# Fitting a minibinder to 16S rRNA aminocarboxypropyltransferase

How do you cover a greasy patch of protein while also satisfying the charges around it? This site on 16S rRNA aminocarboxypropyltransferase mixes tyrosine, leucine and proline surfaces with glutamates, lysines and exposed backbone. A binder has to suit them all with side chains of the right shape and chemistry.

Every structure and outcome here is a computer prediction, and none has been confirmed by experiment.

Target sequence: MKRRKYTSKKWRAAPVRLFVYNANQCDINKCTAQKLKKKEYVKFIKINQVPTSAIILDPLAMRSISKKDHDFIMNGLLAIDCSWNKYDESVTKSIKAKTNGRCLPYLVAANPINYGVPSKLSTAEALAAALYIVGFKDFASEILSCFKWGHNFLTLNEEPLEDYSKAKNSAEIISIQEEYIP

Starting binder, 70 residues: SKKKKLVRLLKRLFRLFTKMAEILIEWIKEQLNGDDDDDDSVTEESIESAVEGLIEIYEQLVELMKKLFQ

Predicted starting complex, target first:
């Protein structure tokens, strides 16, 4: 049976291809990436399937996601599920070699586990933030709708997300976030 | 000026605090109205953690107000 060669029609038709690298288990009841996979919004990939030139959300990246990435994000948007420090150094090095890293600017989590905590975004929130900032606001809202609390992410971060979405590039994002960091 | 920036930040942080408090109250109401079988339901442990997040924001508000009067 050749089922593994077919990808979801919904995933292929989405405005942006969303990928998640997940080599280890996280708490399934709290892991937002698993729910997005179930709803056919993301594709879980192995290291040899990492799309060349995809954007990866990397908290250590020097450049922030910005509107300048609008066309480039069409090569794919990749998140790593669970903490980066749980992965082997060779794995993270290989992923970073194939992709273009972007960090997210200051935003607060709306998920119940890390409520209000800066930078402790769930995978779903991180993907939605990137999509919103680069200009795919309807798609960001759509993936957040998988979660009862998901709309609260947009509510809590309404002001900074709108400001970030108007920024031209990473330098403007970094300047804008200073107006929100307490 | 430095004071103008602090006032803008204070206003923004207060708006965030208010939104957080409103959402938290709705979660508490859902928890008190019984055991919802929804897999997205907020647990009592999650509510306790969220209260800690709200308290942290309140403490940041206090610190900003102190800076305005120095």
């Amino acid at each position: 049976m050749k089922r593994r060669k077919y990808t979801s029609k919904k995933w292929r038709a989405a405005p942006v291809r969303l990928f998640v690298y997940n080599a280890n288990q996280c708490d399934i009841n709290k892991c937002t990436a698993q729910k997005l996979k179930k709803k056919e919004y993301v594709k879980f990939i192995k290291i040899n399937q990492v799309p060349t030139s995809a954007i990866i959300l990397d908290p250590l990246a020097m450049r922030s996601i910005s509107k300048k990435d609008h066309d480039f994000i069409m090569n794919g948007l990749l998140a790593i599920d669970c903490s980066w420090n749980k992965y082997d150094e060779s794995v993270t090095k290989s992923i970073k070699a194939k992709t273009n890293g972007r960090c997210l600017p200051y935003l607060v989590a709306a998920n119940p586990i890390n409520y209000g905590v800066p930078s402790k975004l769930s995978t779903a929130e991180a993907l939605a933030a990137a999509l919103y900032i680069v200009g795919f606001k309807d798609f960001a809202s759509e993936i957040l709708s998988c979660f009862k609390w998901g709309h609260n992410f947009l509510t809590l971060n309404e002001e900074p997300l709108e400001d970030y979405s108007k920024a031209k590039n990473s330098a403007e994002i970094i300047s804008i976030q200073e107006e929100y960091i307490p | 000026s430095k004071k103008k920036k602090l006032v803008r930040l204070l206003k923004r942080l207060f708006r965030l605090f208010t939104k957080m408090a409103e959402i938290l109250i709705e979660w508490i109401k859902e928890q008190l109205n019984g055991d919802d079988d929804d897999d997205d339901s907020v647990t009592e442990e999650s509510i306790e953690s969220a209260v800690e997040g709200l308290i942290e924001i309140y403490e940041q508000l206090v610190e900003l107000m102190k800076k305005l009067f120095q």

The binder's first helix runs from target Tyr180 and Pro182 past Leu156 to Tyr115. An acidic binder loop meets target Lys35 and Lys148, and the second helix returns alongside target Pro112. Each design makes changes to the baseline, meaning the best binder so far.

## 1. Leu9Ile/Arg15Lys/Lys19Val/Met20Asp

Judge the Leu9Ile/Arg15Lys/Lys19Val/Met20Asp design: does predicted binding drop?

Result: Yes, it drops sharply, and the baseline stays.

In the baseline, binder Leu9 rests against target residues Tyr180 to Pro182. Binder Arg15 and Lys19 form salt bridges with target Glu159 and Glu158, while binder Met20 nestles among target Tyr115, Gly116 and Leu156. The new design cannot be placed reliably, so its contacts are unknown. Putting aspartate in a greasy spot is probably costly, as is removing the charge at position 19, but neither effect is isolated.

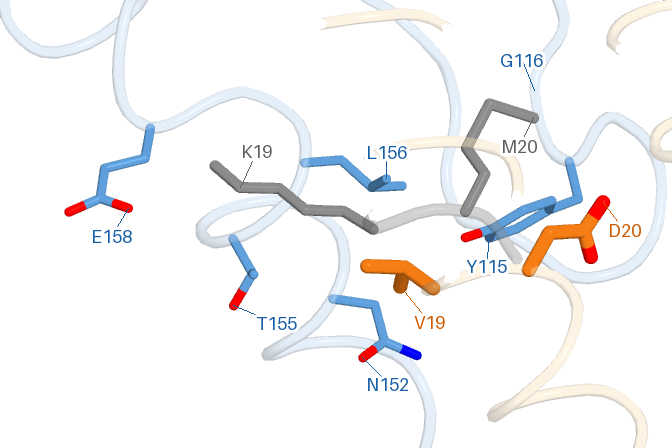
Lys19Val and Met20Asp, with old side chains in gray, new ones in orange, and target residues including Tyr115, Leu156 and Glu158 in blue. These views use one predicted model apiece and draw its polar contacts as dashes; the description keeps to bonds found in a majority of the models.

## 2. Lys19Asn/Met20Phe/Trp27Tyr/Gln60Met

Does Lys19Asn/Met20Phe/Trp27Tyr/Gln60Met leave predicted binding intact?

Result: No, it impairs it severely, and the changes are discarded.

Binder Lys19 lies along target Thr155 and Leu156, hydrogen-bonds to the Thr155 backbone and pairs with target Glu158. The shorter, neutral asparagine only grazes target Tyr115 and Leu156.

Elsewhere, binder Phe20 keeps methionine's partners and adds target Val108. Binder Tyr27 trades target Pro112 for a backbone hydrogen bond to Ala110, and binder Met60 still meets target Pro182. Losing lysine's reach is a plausible cause, though the other changes may contribute.

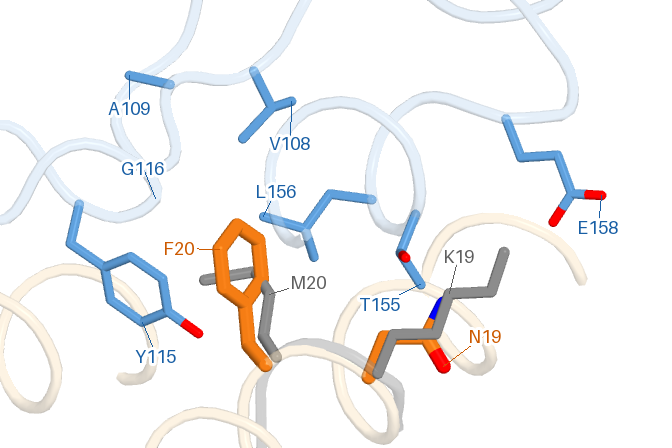
Met20Phe and Lys19Asn beside target Val108, Tyr115, Thr155, Leu156 and Glu158.

## 3. Met20Tyr/Val42Met/Ser46Val/Ser49Met

Compared with the baseline, does Met20Tyr/Val42Met/Ser46Val/Ser49Met improve predicted binding?

Result: No, it declines steeply, so the baseline stands.

In the baseline, binder Val42 and Ser46 touch target Pro112, and binder Ser49 hydrogen-bonds to the backbone of target Ile113. A methionine side chain cannot replace that bond, and tyrosine may be too bulky or polar for the space binder Met20 fills. With no trustworthy arrangement of the new complex, these remain guesses.

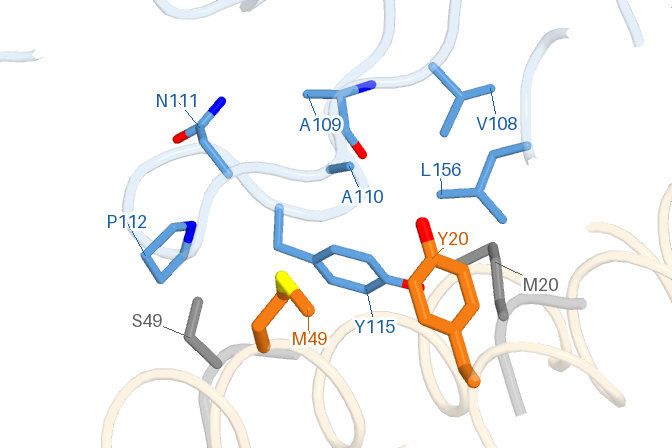
Met20Tyr and Ser49Met near target Val108, Pro112, Tyr115 and Leu156.

## 4. Lys5Arg/Arg12Phe

Consider Lys5Arg/Arg12Phe: does predicted binding drop?

Result: No, it climbs, and this design becomes the baseline.

Binder Lys5 only brushes target Glu178 and Glu179, whereas arginine hydrogen-bonds to the backbone of target Glu178 and Ile181. At binder position 12, phenylalanine gives up arginine's salt bridge and hydrogen bond with target Glu179 and settles against target Glu159, Pro160 and Tyr180.

An aromatic ring suits proline and tyrosine surfaces, and arginine's broad tip can bridge backbone carbonyls. Either change, or both, could explain the gain.

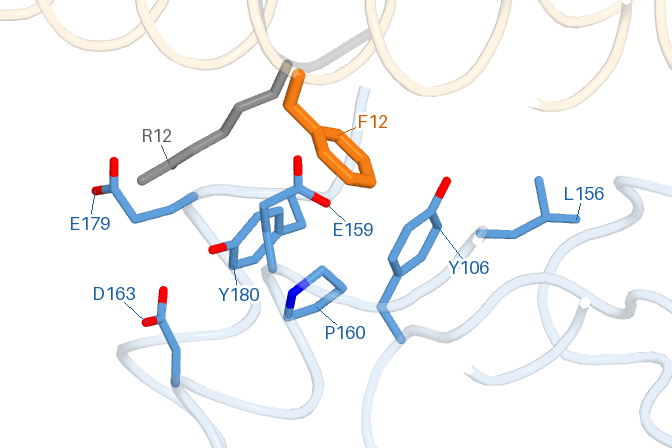
Arg12Phe among target Glu159, Pro160, Glu179 and Tyr180.

## 5. Val42Ile/Ser46His/Ser49Asn/Gly53Ala

Does Val42Ile/Ser46His/Ser49Asn/Gly53Ala leave predicted binding intact?

Result: Yes, and it improves it. All four changes join the baseline.

In the preceding baseline, these positions engage the target faintly at most. Now binder Ile42 and His46 both press against target Pro112, and binder Ala53 meets target Gly116. Binder Asn49 skims target Ile113, as the serine does.

Slightly larger side chains seem to close gaps here, and alanine also favors a helix more than glycine does. The credit belongs to the set.

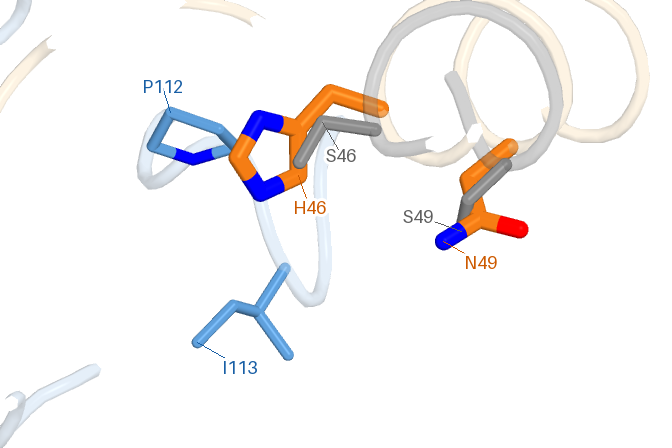
Ser46His and Ser49Asn next to target Pro112 and Ile113.

## 6. Glu26Arg/Asn33Ser

Is Glu26Arg/Asn33Ser predicted to bind better than the baseline?

Result: No, the two are on a par, and the baseline is kept.

Neither first-helix position has a lasting contact with the target, before or after. That may be why even a charge reversal makes little difference.

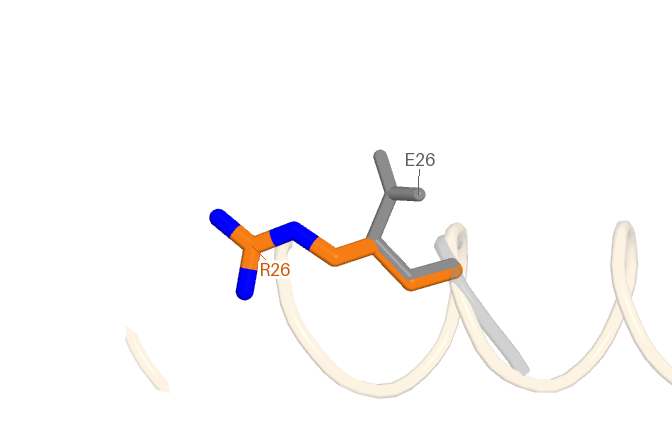
Glu26Arg, with no target residue close enough to draw.

## 7. Ile23Arg/Ala53Val

Judge Ile23Arg/Ala53Val: does predicted binding drop?

Result: Yes, it drops, and neither change is kept.

Binder Ile23 fits against target Tyr115, Asn152 and Leu156, but arginine retains only the tyrosine. Nearby, binder Met20 loses its contact with target Leu156 and its backbone hydrogen bond to target Tyr115, although binder Leu16 gains target Val108. Binder Val53 meets target Gly116, as alanine does.

A long, charged side chain probably unsettles this hydrophobic cluster, though valine's extra bulk could also play a part.

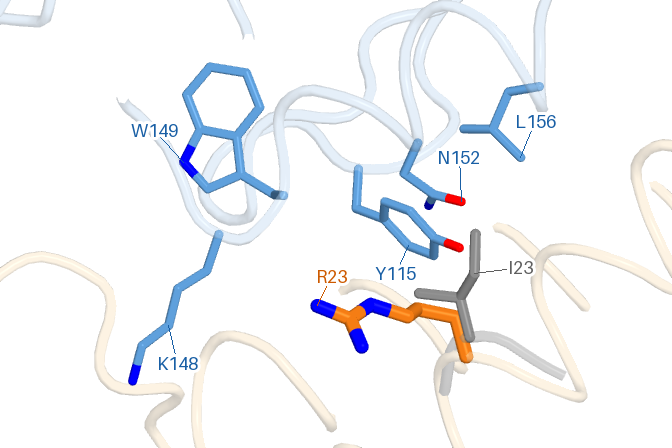
Ile23Arg with target Tyr115, Trp149, Asn152 and Leu156.

## 8. Glu52Asn/Ile55Glu

Does Glu52Asn/Ile55Glu leave predicted binding intact?

Result: Yes, it is essentially untouched. The baseline stays.

Both positions lie on the second helix, and neither the old nor the new side chains engage the target steadily. Moving a negative charge between them appears harmless.

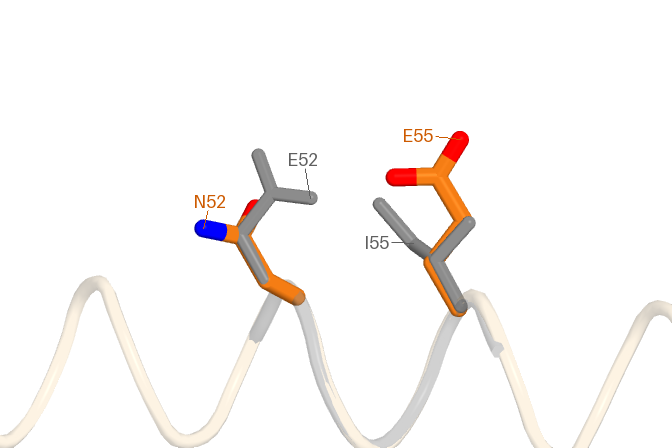
Glu52Asn and Ile55Glu, with no target residue in drawing range.

## 9. Phe12Tyr/Glu48Gln/Ile57Lys/Gln60Asp

Against the baseline, does Phe12Tyr/Glu48Gln/Ile57Lys/Gln60Asp improve predicted binding?

Result: No, it comes out about level and is not adopted.

Binder Tyr12 covers target Glu159, Pro160 and Tyr180 just as phenylalanine does, suggesting that either ring serves. Binder Asp60 keeps glutamine's contact with target Pro182. Binder Lys57 gains only a glancing touch on target Tyr106 and Pro182, while position 48 stays out of contact.

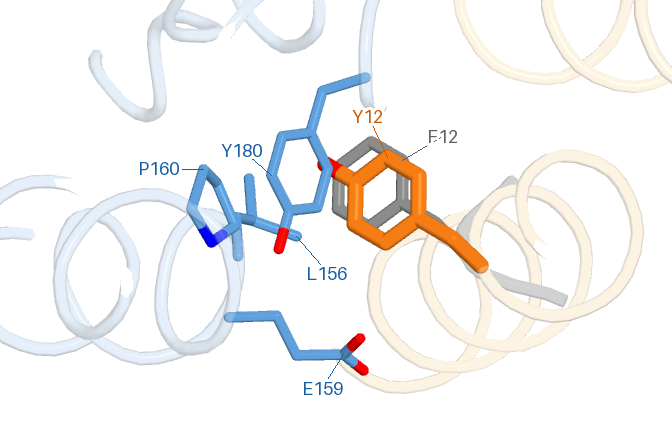
Phe12Tyr beside target Leu156, Glu159, Pro160 and Tyr180.

## 10. Gln31Val/Ser41Ala

Take Gln31Val/Ser41Ala: does predicted binding fall?

Result: No, it holds steady, and the baseline is unchanged.

These changes remove polar groups from the first helix and the loop. Neither position has a stable target partner in either design, so there is apparently little to lose.

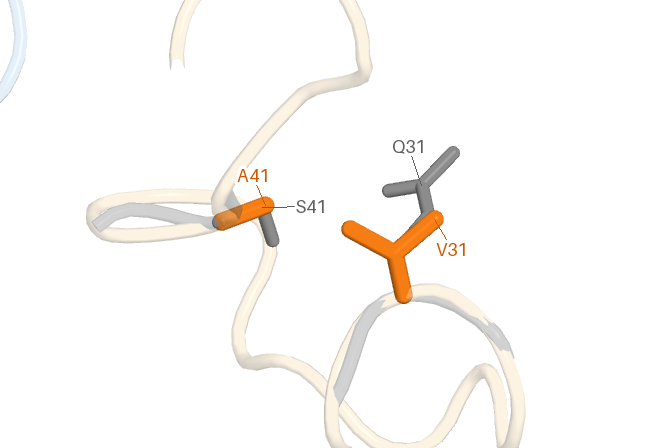
Ser41Ala and Gln31Val, with no target residue near enough to show.

## 11. Leu9Met/Leu16Met/Ile23Met/Asp40His

Does Leu9Met/Leu16Met/Ile23Met/Asp40His leave predicted binding intact?

Result: No, it weakens it greatly, and the design is set aside.

Binder Asp40 forms a salt bridge with target Lys35, lies against target Phe147 and Lys148, and hydrogen-bonds to the latter's backbone. Histidine, lacking the negative charge, merely brushes target Lys35.

Binder Met9 loses target Tyr180 and binder Met23 loses target Leu156, though binder Met16 adds target Val108. The unchanged binder Arg5 and Lys19 also lose hydrogen bonds to target Ile181 and Thr155. The damage is too widespread to pin on one change.

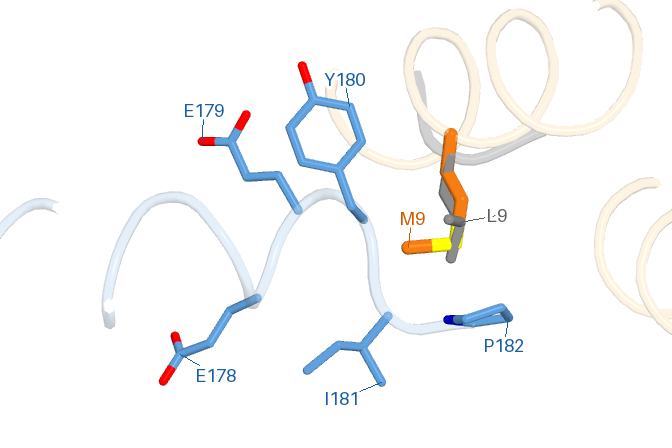
Leu9Met alongside target residues Glu178 to Pro182.

## 12. Leu16Trp/Asn49Gln

Compared with the baseline, is Leu16Trp/Asn49Gln expected to bind better?

Result: No, predicted binding declines sharply. The baseline remains.

Binder Leu16 rests on target Leu156. Tryptophan keeps that contact, hydrogen-bonds to the same residue's backbone and reaches target Tyr106 and Val108. Binder Gln49, like asparagine, makes only light contact around target Ile113.

The contacts do not explain the loss. The large ring may strain the fit, but that is conjecture.

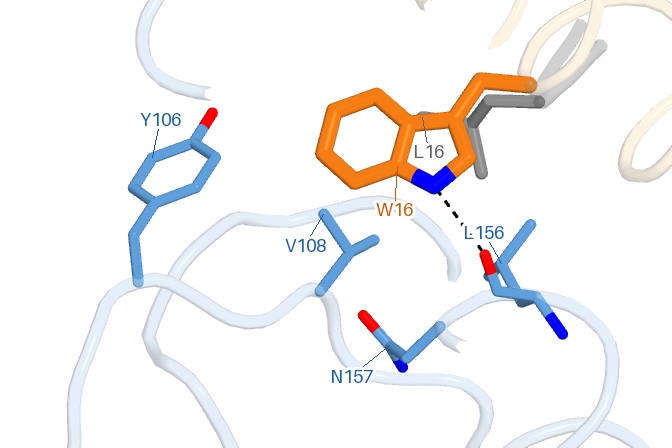
Leu16Trp among target Tyr106, Val108, Leu156 and Asn157.

## 13. Ile23Leu/Leu24Thr/Glu30Val/Asp39Thr

Judge Ile23Leu/Leu24Thr/Glu30Val/Asp39Thr: does predicted binding drop?

Result: Yes, by a wide margin, so nothing carries forward.

Binder Leu23 keeps target Asn152 and Leu156 but loses target Tyr115, which binder position 24 only skims in either design. Replacing binder Glu30 and Asp39 removes faint contacts with target Lys148 and Lys35.

Isoleucine's particular branching may matter. So may the loss of negative charge near the lysines, or placing threonine and valine, both poor helix formers, in the first helix.

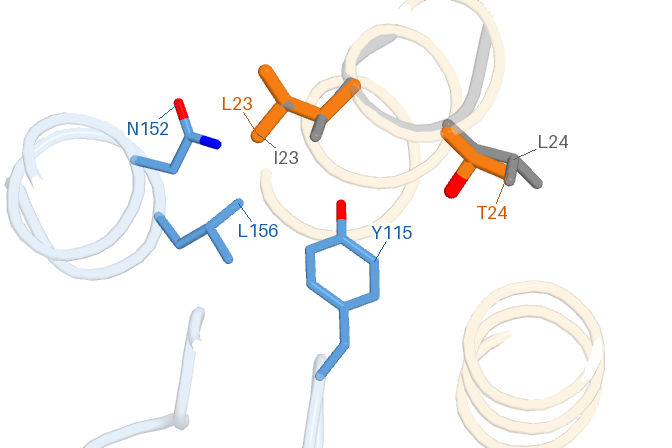
Ile23Leu and Leu24Thr near target Tyr115, Asn152 and Leu156.

## 14. Ile25Gln/Leu61Ile

Does Ile25Gln/Leu61Ile preserve predicted binding?

Result: Yes, it is much the same, and the baseline stands.

These positions, one on each helix, make no consistent contact with the target before or after, which fits the neutral outcome.

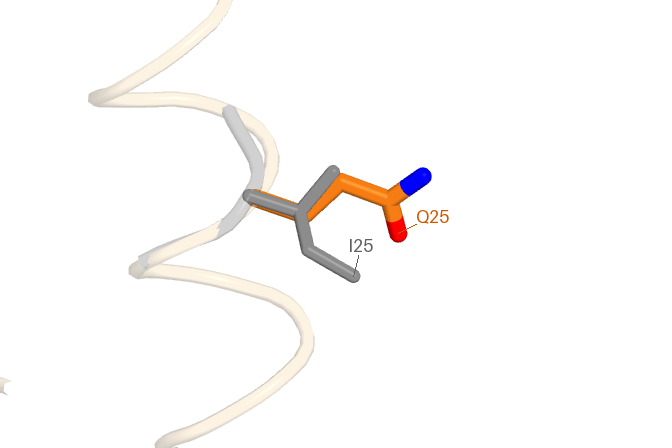
Ile25Gln, with no target residue close enough to appear.

## 15. Phe17Tyr/Glu44Pro

Does Phe17Tyr/Glu44Pro improve on the baseline's predicted binding?

Result: No, it is on a par, and the changes are not kept.

Neither position holds on to the target in either design. Proline often breaks helices, but position 44 lies near the start of the second helix, where it is probably easier to accommodate.

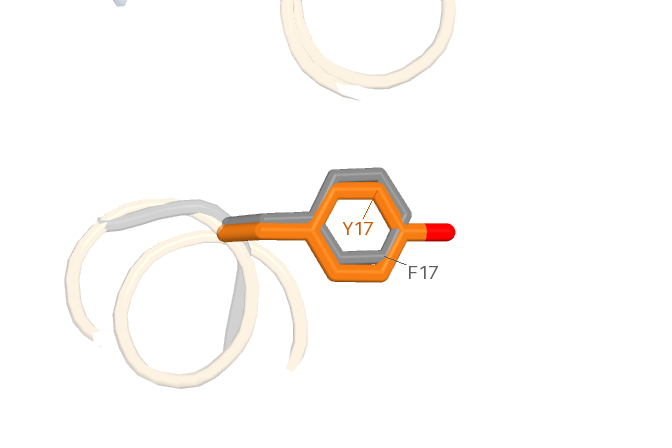
Phe17Tyr, with no target residue near enough to draw.

## The best design

Design 5 is the best overall, and its predicted binding is far better than the starting binder's, with a confidently modelled interface. It combines Lys5Arg/Arg12Phe with Val42Ile/Ser46His/Ser49Asn/Gly53Ala.

Final sequence: SKKKRLVRLLKFLFRLFTKMAEILIEWIKEQLNGDDDDDDSITEEHIENAVEALIEIYEQLVELMKKLFQ

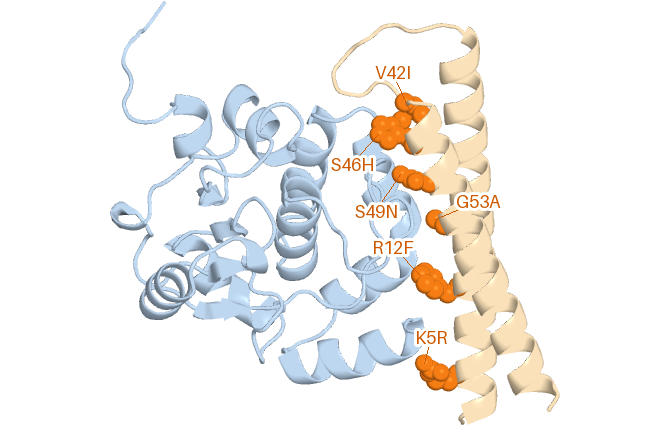
The whole final complex, with the target in pale blue, the binder in pale orange and side chains that differ from the start as orange spheres.

## What this target wants

The predictions favor a hydrophobic stripe along the first helix. Binder Leu9 and Leu13 cover the area around target Pro182, while binder Leu16, Met20, Ile23 and Trp27 span target Leu156, Tyr115 and Pro112. Phenylalanine or tyrosine at binder position 12 suits target Pro160 and Tyr180.

Around that stripe, they favor long, positive side chains: binder Arg5 for the target backbone, and binder Arg8, Arg15 and Lys19 for target Glu179, Glu159 and Glu158. In the loop, acidic binder Asp38 and Asp40 pair with target Lys148 and Lys35. Binder Ile42, His46 and Ala53 add modest bulk against target Pro112 and Gly116.

Because the changes come in groups, warnings about single positions are inferences. Still, the predictions argue against shortening binder Lys19, removing the loop's acids, enlarging Leu16 to tryptophan, or putting a charge or ring at position 20. They also favor keeping isoleucine at 23, where every replacement tried loses part of its contact with the target.